User: How can an antibody cover a helical surface where small hydrophobic side chains lie among charges of both signs? The target is a type II toxin-antitoxin system HicA family toxin from Alphaproteobacteria.

Target sequence: MTQIEKLYARLVKNRAAMRFADFERILKSFGFTLDRINGSHHIYKHPTVPRRLSIQPRGGQAKPYQIDQFLDMVEEFGLEMKK

Starting Fv: VH: EVQLVESGGGLVQPGGSLRLSCAASGFTSRINLMNWVRQAPGKGLEWVGEILILFDFDTTHYAESVKGRFTISRDDSKNSLYLQMNSLKTEDTAVYYCARFSPFPGGTRSFRDEPDPWGQGTTVTVSS VL: DIVMTQTPLSLSVTPGQPASISCKSSQSVVNSEGFTPLNWVLQKPGQSPQRLIYEGSNRASGVPDRFSGSGSGTDFTLKISRVEAEDVGVYYCMQLLGNTTFGQGTKLEIK

A model of the two together, with the target as the first chain:
């Protein structure tokens, strides 16, 4: 398994503490692209998702609620990792 | 309706092999934490192993008592999960269940809170 | 692995009376984000297990409100406020923080 695949598996199973930068790598691996930065908020878009995903770090870590929002989008819109 | 149905149990001699199947249906989530759990006669539940299904790849983990002997796999075309059991021992005698456990139980919305179904079980007897 | 220890292992209760089952873990069942992946399941006679409580205290759909879960860290409790005949079976706590482990089970019977 690749490093990003291992990170994603950890994220899904236990929502373990994840560095914000690693969460951004996961988003990009699913085809999200950075739309804009507004203060500490990084706003991501995906071509098949009709809404934005706004994320911000908490002490360098990804926030659990924002991880949940991403995982909801994966389920709702059938998102997959890019090859 | 979410359903899990195990099959493939039977009588086997020590050292033998057996493959169990678990047919899954009705799941709306694409990400699933699937498990095998066994129950020896008159005993409690014992976790055997898991497969976390992530579309393009899977991760597996096993109980120490079965590591190296048992392998979990899946076949997407058949919506089926398998437990390959090798080098069977008498202490592997049990009813084997497949079950889905929610990886984000409680308040998460990532998988939609679906039931954690268990199958009906299939019996494996390892005896001379 | 995290060892889950249940007490009592057997419980005989008069209908209408309360019941309480303890589950203690060998290490904390709380992840770094405050999540507690601790479930209670019931196996009724001749049936497969079914989930009663998830995340320590949340009732699964269809579970009567006489069932309640509480506790955190290493100490967890399942309570039944008024035991009914349909509650007979074996109750297990289980954790999902690491590799899944179950308690030994508590058999509930009606006096």
């Amino acid at each position: 398994m690749t490093q990003i695949e291992k990170l994603y598996a950890r994220l899904v199973k236990n929502r373990a503490a994840m560095r914000f930068a690693d969460f951004e790598r996961i988003l990009k691996s699913f085809g999200f692209t950075l739309d804009r930065i507004n203060g500490s908020h990084h706003i991501y878009k995906h071509p098949t998702v009709p809404r934005r995903l706004s994320i911000q770090p908490r002490g360098g870590q990804a926030k659990p609620y924002q991880i949940d929002q991403f995982l909801d989008m994966v389920e709702e819109f059938g998102l997959e990792m890019k090859k | 309706e979410v359903q899990l149905v195990e099959s493939g149990g039977g009588l086997v001699q020590p050292g033998g092999s057996l493959r169990l199947s678990c047919a899954a249906s009705g799941f709306t989530s694409r990400i699933n934490l699937m498990n095998w759990v066994r129950q020896a006669p008159g005993k409690g539940l014992e976790w055997v192993g898991e497969i976390l299904i992530l579309f393009d790849f899977d991760t597996t983990h096993y109980a120490e008592s079965v590591k190296g002997r048992f392998t979990i796999s899946r076949d997407d075309s058949k919506n089926s999960l398998y437990l390959q059991m090798n080098s069977l021992k008498t202490e592997d005698t049990a009813v084997y269940y497949c079950a889905r456990f929610s990886p984000f139980p409680g308040g998460t919305r990532s998988f939609r809170d679906e039931p954690d179904p268990w199958g009906q079980g299939t019996t494996v007897t390892v005896s001379s | 692995d995290i060892v889950m220890t249940q007490t009592p292992l057997s419980l005989s209760v008069t209908p209408g009376q309360p019941a309480s089952i303890s589950c203690k873990s060998s290490q904390s069942v709380v992840n770094s984000e405050g999540f507690t992946p601790l479930n209670w399941v019931l196996q009724k006679p001749g049936q497969s297990p079914q989930r009663l409580i998830y995340e320590g205290s949340n009732r699964a759909s269809g579970v009567p409100d006489r069932f309640s879960g509480s506790g955190s860290g290493t100490d967890f409790t399942l309570k039944i406020s008024r035991v009914e005949a349909e509650d007979v079976g074996v109750y297990y706590c289980m954790q999902l923080l690491g590799n899944t482990t179950f308690g030994q089970g508590t058999k509930l019977e009606i006096k």

Model: It has to bury nonpolar surface while leaving charged groups with a partner or access to water. All structures and outcomes here are computed, not measured. Binder residues carry VH or VL, all others belong to the target, and numbering is sequential along each chain. Each variant is compared with the baseline, the best design so far.

User: What does VH Glu50Leu + VL Asn31Phe do?

Model: The predicted effect is negative. In the baseline, VH Glu50 in CDR-H2 forms a salt bridge with Lys13, and VL Asn31 in CDR-L1 hydrogen-bonds to the Asn14 backbone. The variant cannot be placed reliably. Neither nonpolar replacement can make those bonds, a plausible cause, though their effects cannot be separated.

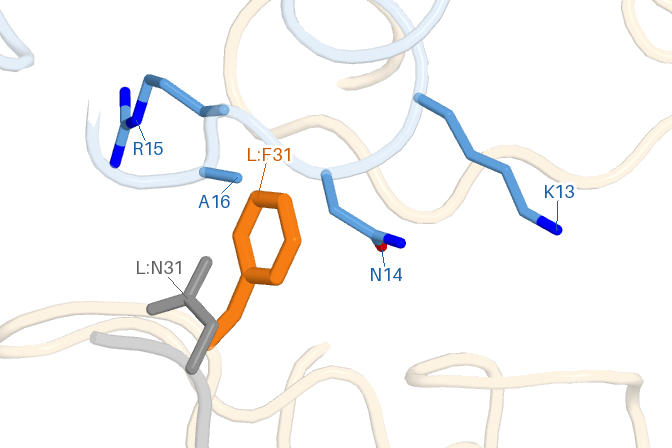
VL Asn31Phe is overlaid on the baseline pose, with the old side chain gray, the new one orange, and target Lys13, Asn14, Arg15 and Ala16 blue. These views use one predicted model apiece and draw its polar contacts as dashes; some don't hold up in repeat predictions, and the text doesn't count them.

User: And VH Thr59Met?

Model: It is predicted to bind worse. VH Thr59 in CDR-H2 rests against Met1. The longer methionine may fit poorly there, but with no dependable structure for the variant, that is a guess.

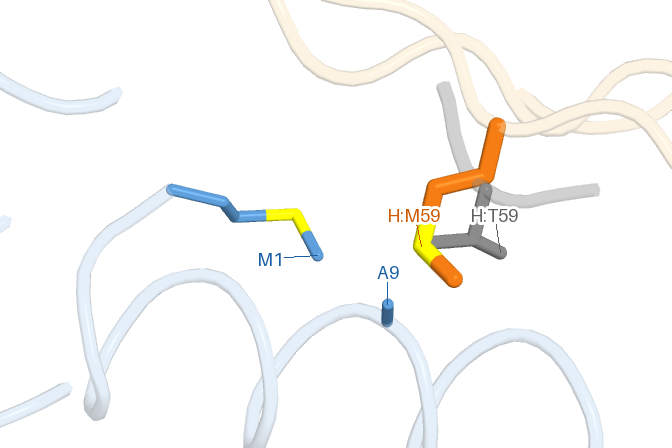
VH Thr59Met is shown with target Met1 and Ala9.

User: What about VH Ile31Pro + VH Pro103Glu?

Model: By the model, this variant is less likely to bind. VH Ile31 in CDR-H1 only grazes Tyr8, Val12, Val74 and Glu75, while VH Pro103 in CDR-H3 brushes Val12 and Lys13. Such light contacts explain little, and the new pose is uncertain. Adding one proline and removing another may reshape the loops.

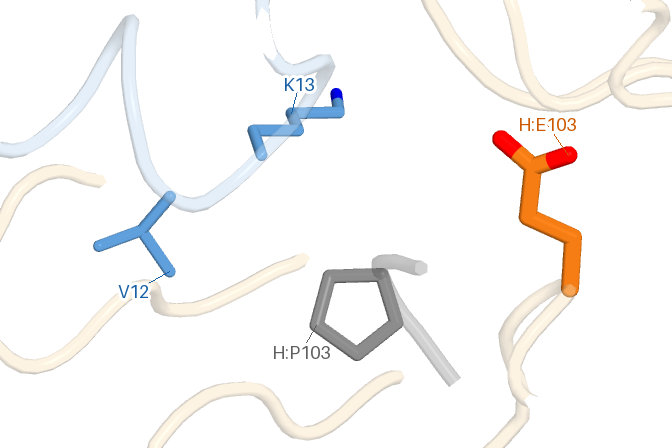
VH Pro103Glu is overlaid on the baseline pose near target Val12 and Lys13.

User: How does VL Pro37Phe fare?

Model: It is predicted to bind better and becomes the baseline. The CDR-L1 proline has no consistent target contact, whereas phenylalanine lies against Asn14. VH Leu33 also gains contact with Lys13. This added packing seems to outweigh losing the VL Ser32 hydrogen bond to the Ala17 backbone and the VL Glu33 contact with Pro64.

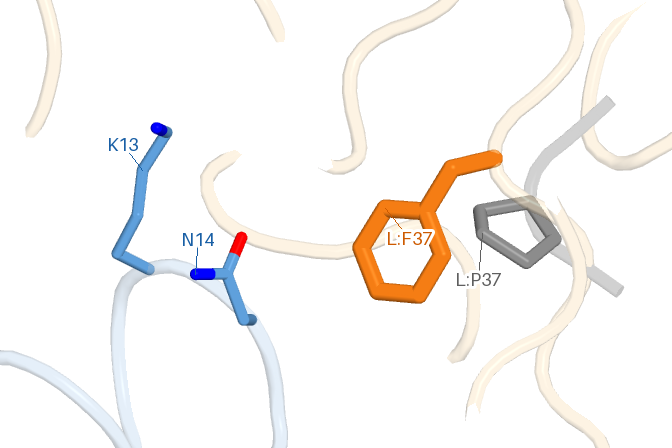
VL Pro37Phe appears beside target Lys13 and Asn14.

User: What happens with VH Leu54Ala?

Model: The predicted effect is negative. This CDR-H2 leucine covers Tyr8, Ala9 and Val12, a hydrophobic patch on one helix face, while alanine scarcely reaches Tyr8. New contacts elsewhere, with Arg15 and Pro64, apparently cannot compensate.

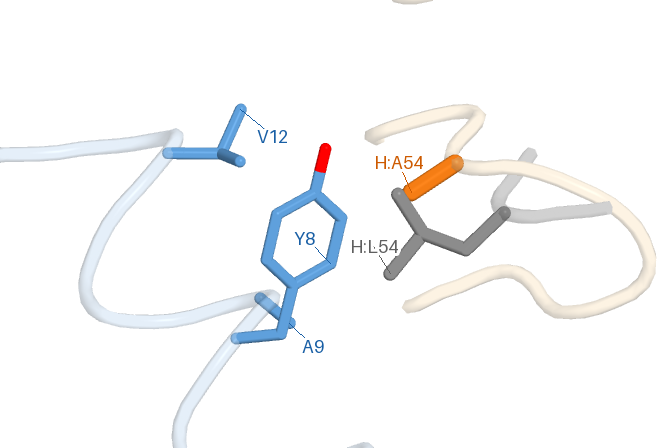
VH Leu54Ala is shown with target Tyr8, Ala9 and Val12.

User: And VH Leu54Arg?

Model: That variant is predicted to bind far worse, and it has no trustworthy pose. Arginine has the length that alanine lacks, but it would bring a charge onto the patch leucine covers. Together, the two results suggest a need for nonpolar bulk.

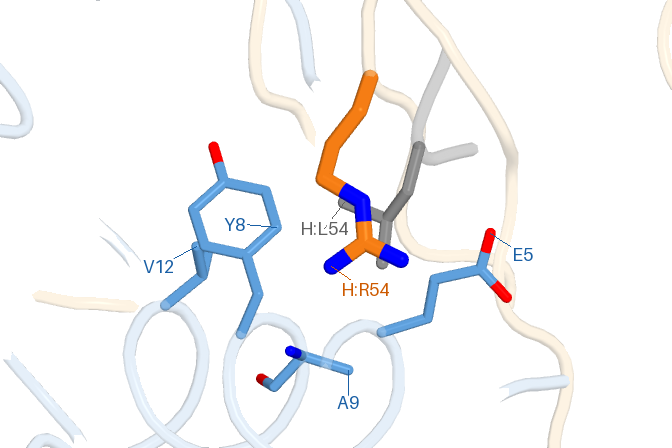
VH Leu54Arg is drawn with target Glu5, Tyr8, Ala9 and Val12.

User: What does VH Leu52Trp do?

Model: Its predicted effect is strongly negative. VH Leu52, also in CDR-H2, sits against Ala9. The model finds no convincing arrangement with tryptophan, perhaps because its large ring cannot fit so close to the helix.

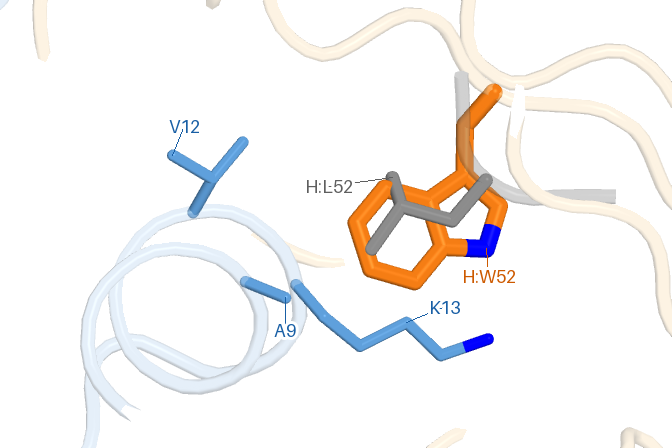
VH Leu52Trp appears with target Ala9, Val12 and Lys13.

User: How about VH Glu50Gln + VH Phe55Asn?

Model: The model makes this pair far less likely to bind. In the baseline, VH Glu50 pairs with Lys13, and VH Phe55 in CDR-H2 touches Tyr8, Phe30 and Glu80. The variant's placement is unresolved. It removes both a charge and an aromatic ring, so either substitution could be responsible.

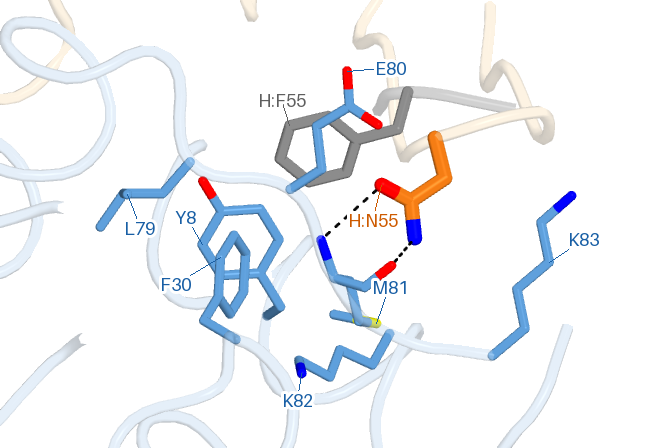
VH Phe55Asn is shown with target Tyr8, Phe30 and Leu79 through Lys83.

User: And VH Leu52Asp?

Model: It is predicted to bind far worse. No reliable pose emerges, but replacing leucine against Ala9 would probably force a carboxylate to shed water beside a nonpolar surface. Given the tryptophan result, both size and hydrophobicity appear to matter here.

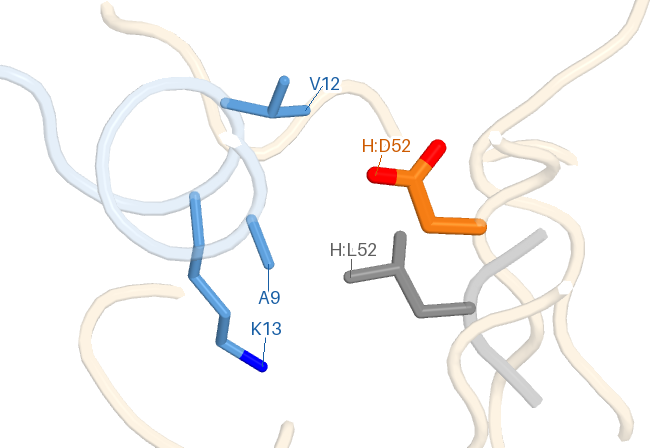
VH Leu52Asp is drawn beside target Ala9, Val12 and Lys13.

User: What comes of VH Leu33Arg + VL Phe35Tyr?

Model: The predicted effect is negative. VH Leu33 in CDR-H1 leans on Lys13; arginine hydrogen-bonds to that residue's backbone but puts two positive charges close together. In CDR-L1, VL Tyr35 keeps the ring's contact with Arg15, touches Pro64, and hydrogen-bonds to Arg15 and Asp68. Meanwhile, VH Leu52 shifts from Ala9 to Lys13, and VH Ser29 loses its hydrogen bond to Glu75. Repulsion and these losses may outweigh the new bonds.

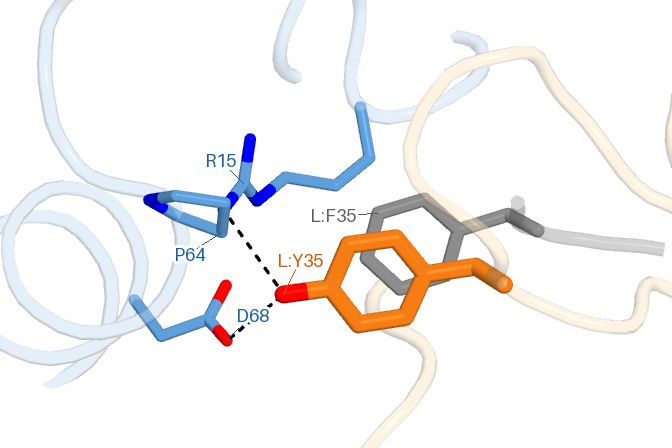
VL Phe35Tyr appears with target Arg15, Pro64 and Asp68.

User: What about VH Asp56Asn + VH Phe104Gln?

Model: This variant is more likely to bind, by the model, and both substitutions join the baseline. VH Asp56 in CDR-H2 has no stable contact, whereas asparagine, whose amide can donate hydrogen bonds, bonds to the Met81 backbone. In CDR-H3, VH Gln104 lies against Arg15 as phenylalanine does. VH Phe57 gains contact with Tyr8, while VH Phe55 leaves Tyr8 and Phe30. This pair alone cannot show which substitution helps.

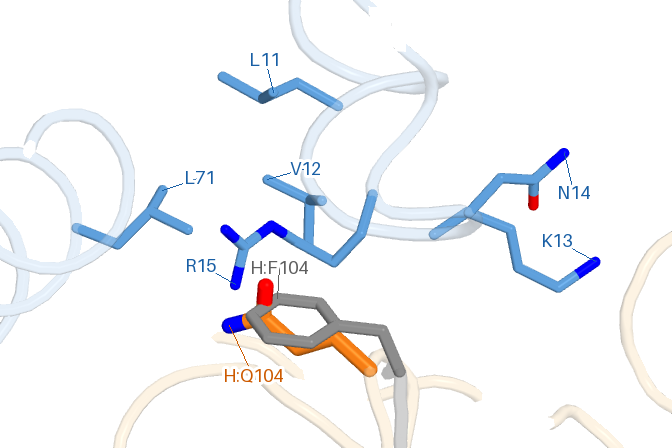
VH Phe104Gln is shown with target Leu11 through Arg15 and Leu71.

User: What if VH Gln104Phe restores the ring?

Model: The predicted effect is about neutral, so glutamine stays. Phenylalanine touches Val12 and Leu71 as well as Arg15, without evident benefit. Since this variant retains VH Asn56, the preceding gain probably comes from that asparagine.

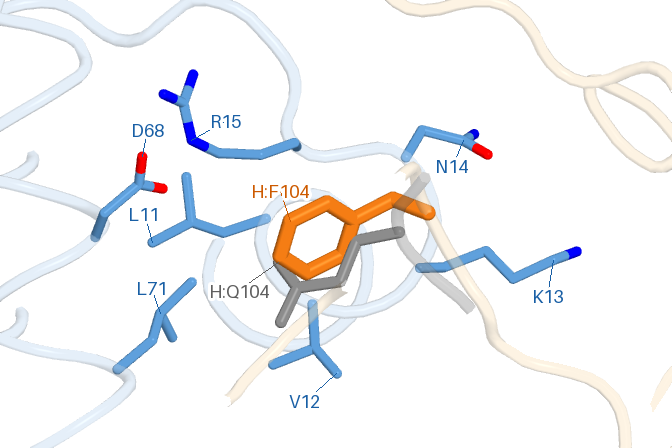
VH Gln104Phe is drawn with target residues including Val12, Arg15 and Leu71.

User: How does VH Gly107Asp fare?

Model: It is predicted to bind worse. The CDR-H3 glycine only skims Arg15 and Asp68, and aspartate puts a second negative charge near Asp68. Repulsion is the likely cost, despite added contacts with Glu75 and Val12 elsewhere.

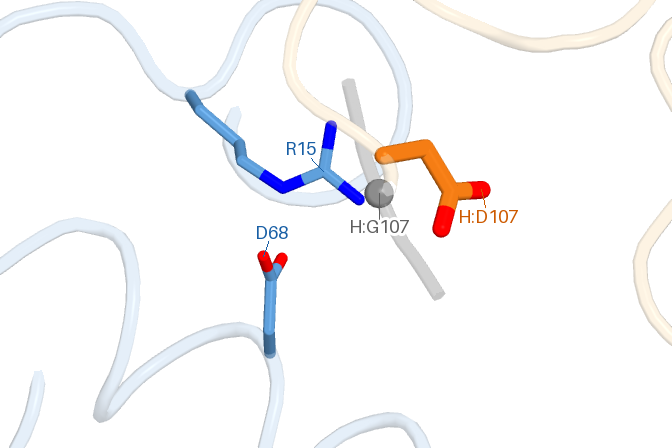
VH Gly107Asp appears beside target Arg15 and Asp68.

User: And VH Phe55Gly?

Model: The predicted effect is positive, and glycine is carried forward. In this baseline the ring rests only on Glu80, which glycine hardly touches. The gains appear in CDR-H1: the backbones of VH Arg30 and VH Ile31 hydrogen-bond to Glu75, and VH Ile31 also packs against it. Removing the ring may let the neighbouring loop settle closer.

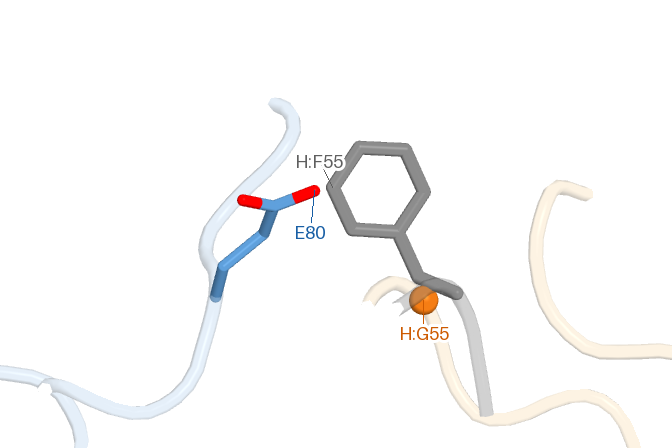
VH Phe55Gly is shown with target Glu80.

User: What does VH Gln104Tyr do?

Model: Predicted binding is about unchanged, and the baseline stays. Glutamine now hydrogen-bonds to the Leu11 and Val12 backbones and contacts Val12 and Arg15. Tyrosine keeps only the Arg15 contact, which suggests those bonds add little overall.

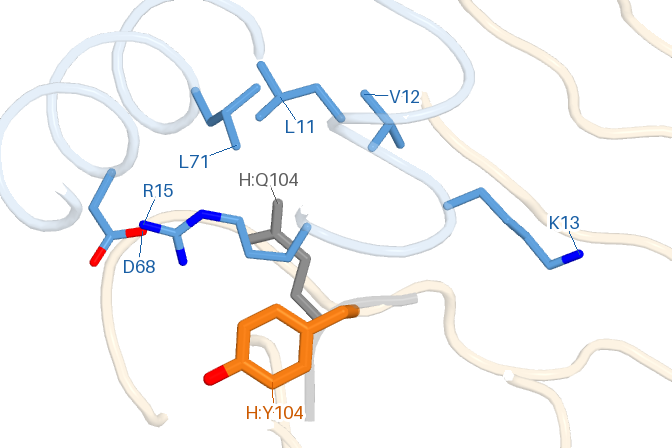
VH Gln104Tyr is drawn with target residues including Leu11, Val12 and Arg15.

User: Which design ranks highest overall?

Model: The one carrying VH Phe55Gly + VH Asp56Asn + VH Phe104Gln + VL Pro37Phe. It is predicted to bind far better than the start, with a confidently modelled interface.

Its sequence: VH: EVQLVESGGGLVQPGGSLRLSCAASGFTSRINLMNWVRQAPGKGLEWVGEILILGNFDTTHYAESVKGRFTISRDDSKNSLYLQMNSLKTEDTAVYYCARFSPQPGGTRSFRDEPDPWGQGTTVTVSS VL: DIVMTQTPLSLSVTPGQPASISCKSSQSVVNSEGFTFLNWVLQKPGQSPQRLIYEGSNRASGVPDRFSGSGSGTDFTLKISRVEAEDVGVYYCMQLLGNTTFGQGTKLEIK

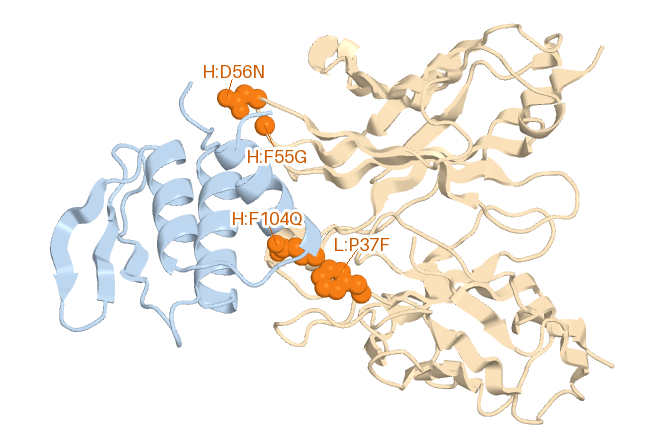
The final complex shows the target in pale blue and the binder in pale orange, with side chains that differ from the start as orange spheres.

User: What does this target want from a binder?

Model: The predictions favor medium-sized hydrophobic side chains, VH Leu52 and VH Leu54, over the patch formed by Tyr8, Ala9 and Val12. They also favor an aromatic ring, VL Phe37, against Asn14, and a neutral amide, VH Asn56, at the Met81 backbone.

Around these, the best design pairs VH Glu50 with Lys13, VL Asn31 with the Asn14 and Arg15 backbones, and CDR-H1 with Glu75, though no variant tests those interactions singly. Glycine is preferred to phenylalanine at VH 55 with VH Asn56 present, and threonine to methionine at VH 59. VH 104 accepts glutamine, phenylalanine or tyrosine against Arg15.

The predictions argue against charge on the hydrophobic patch, a very large residue at VH 52, a very small one at VH 54, and probably like charges beside Lys13 or Asp68.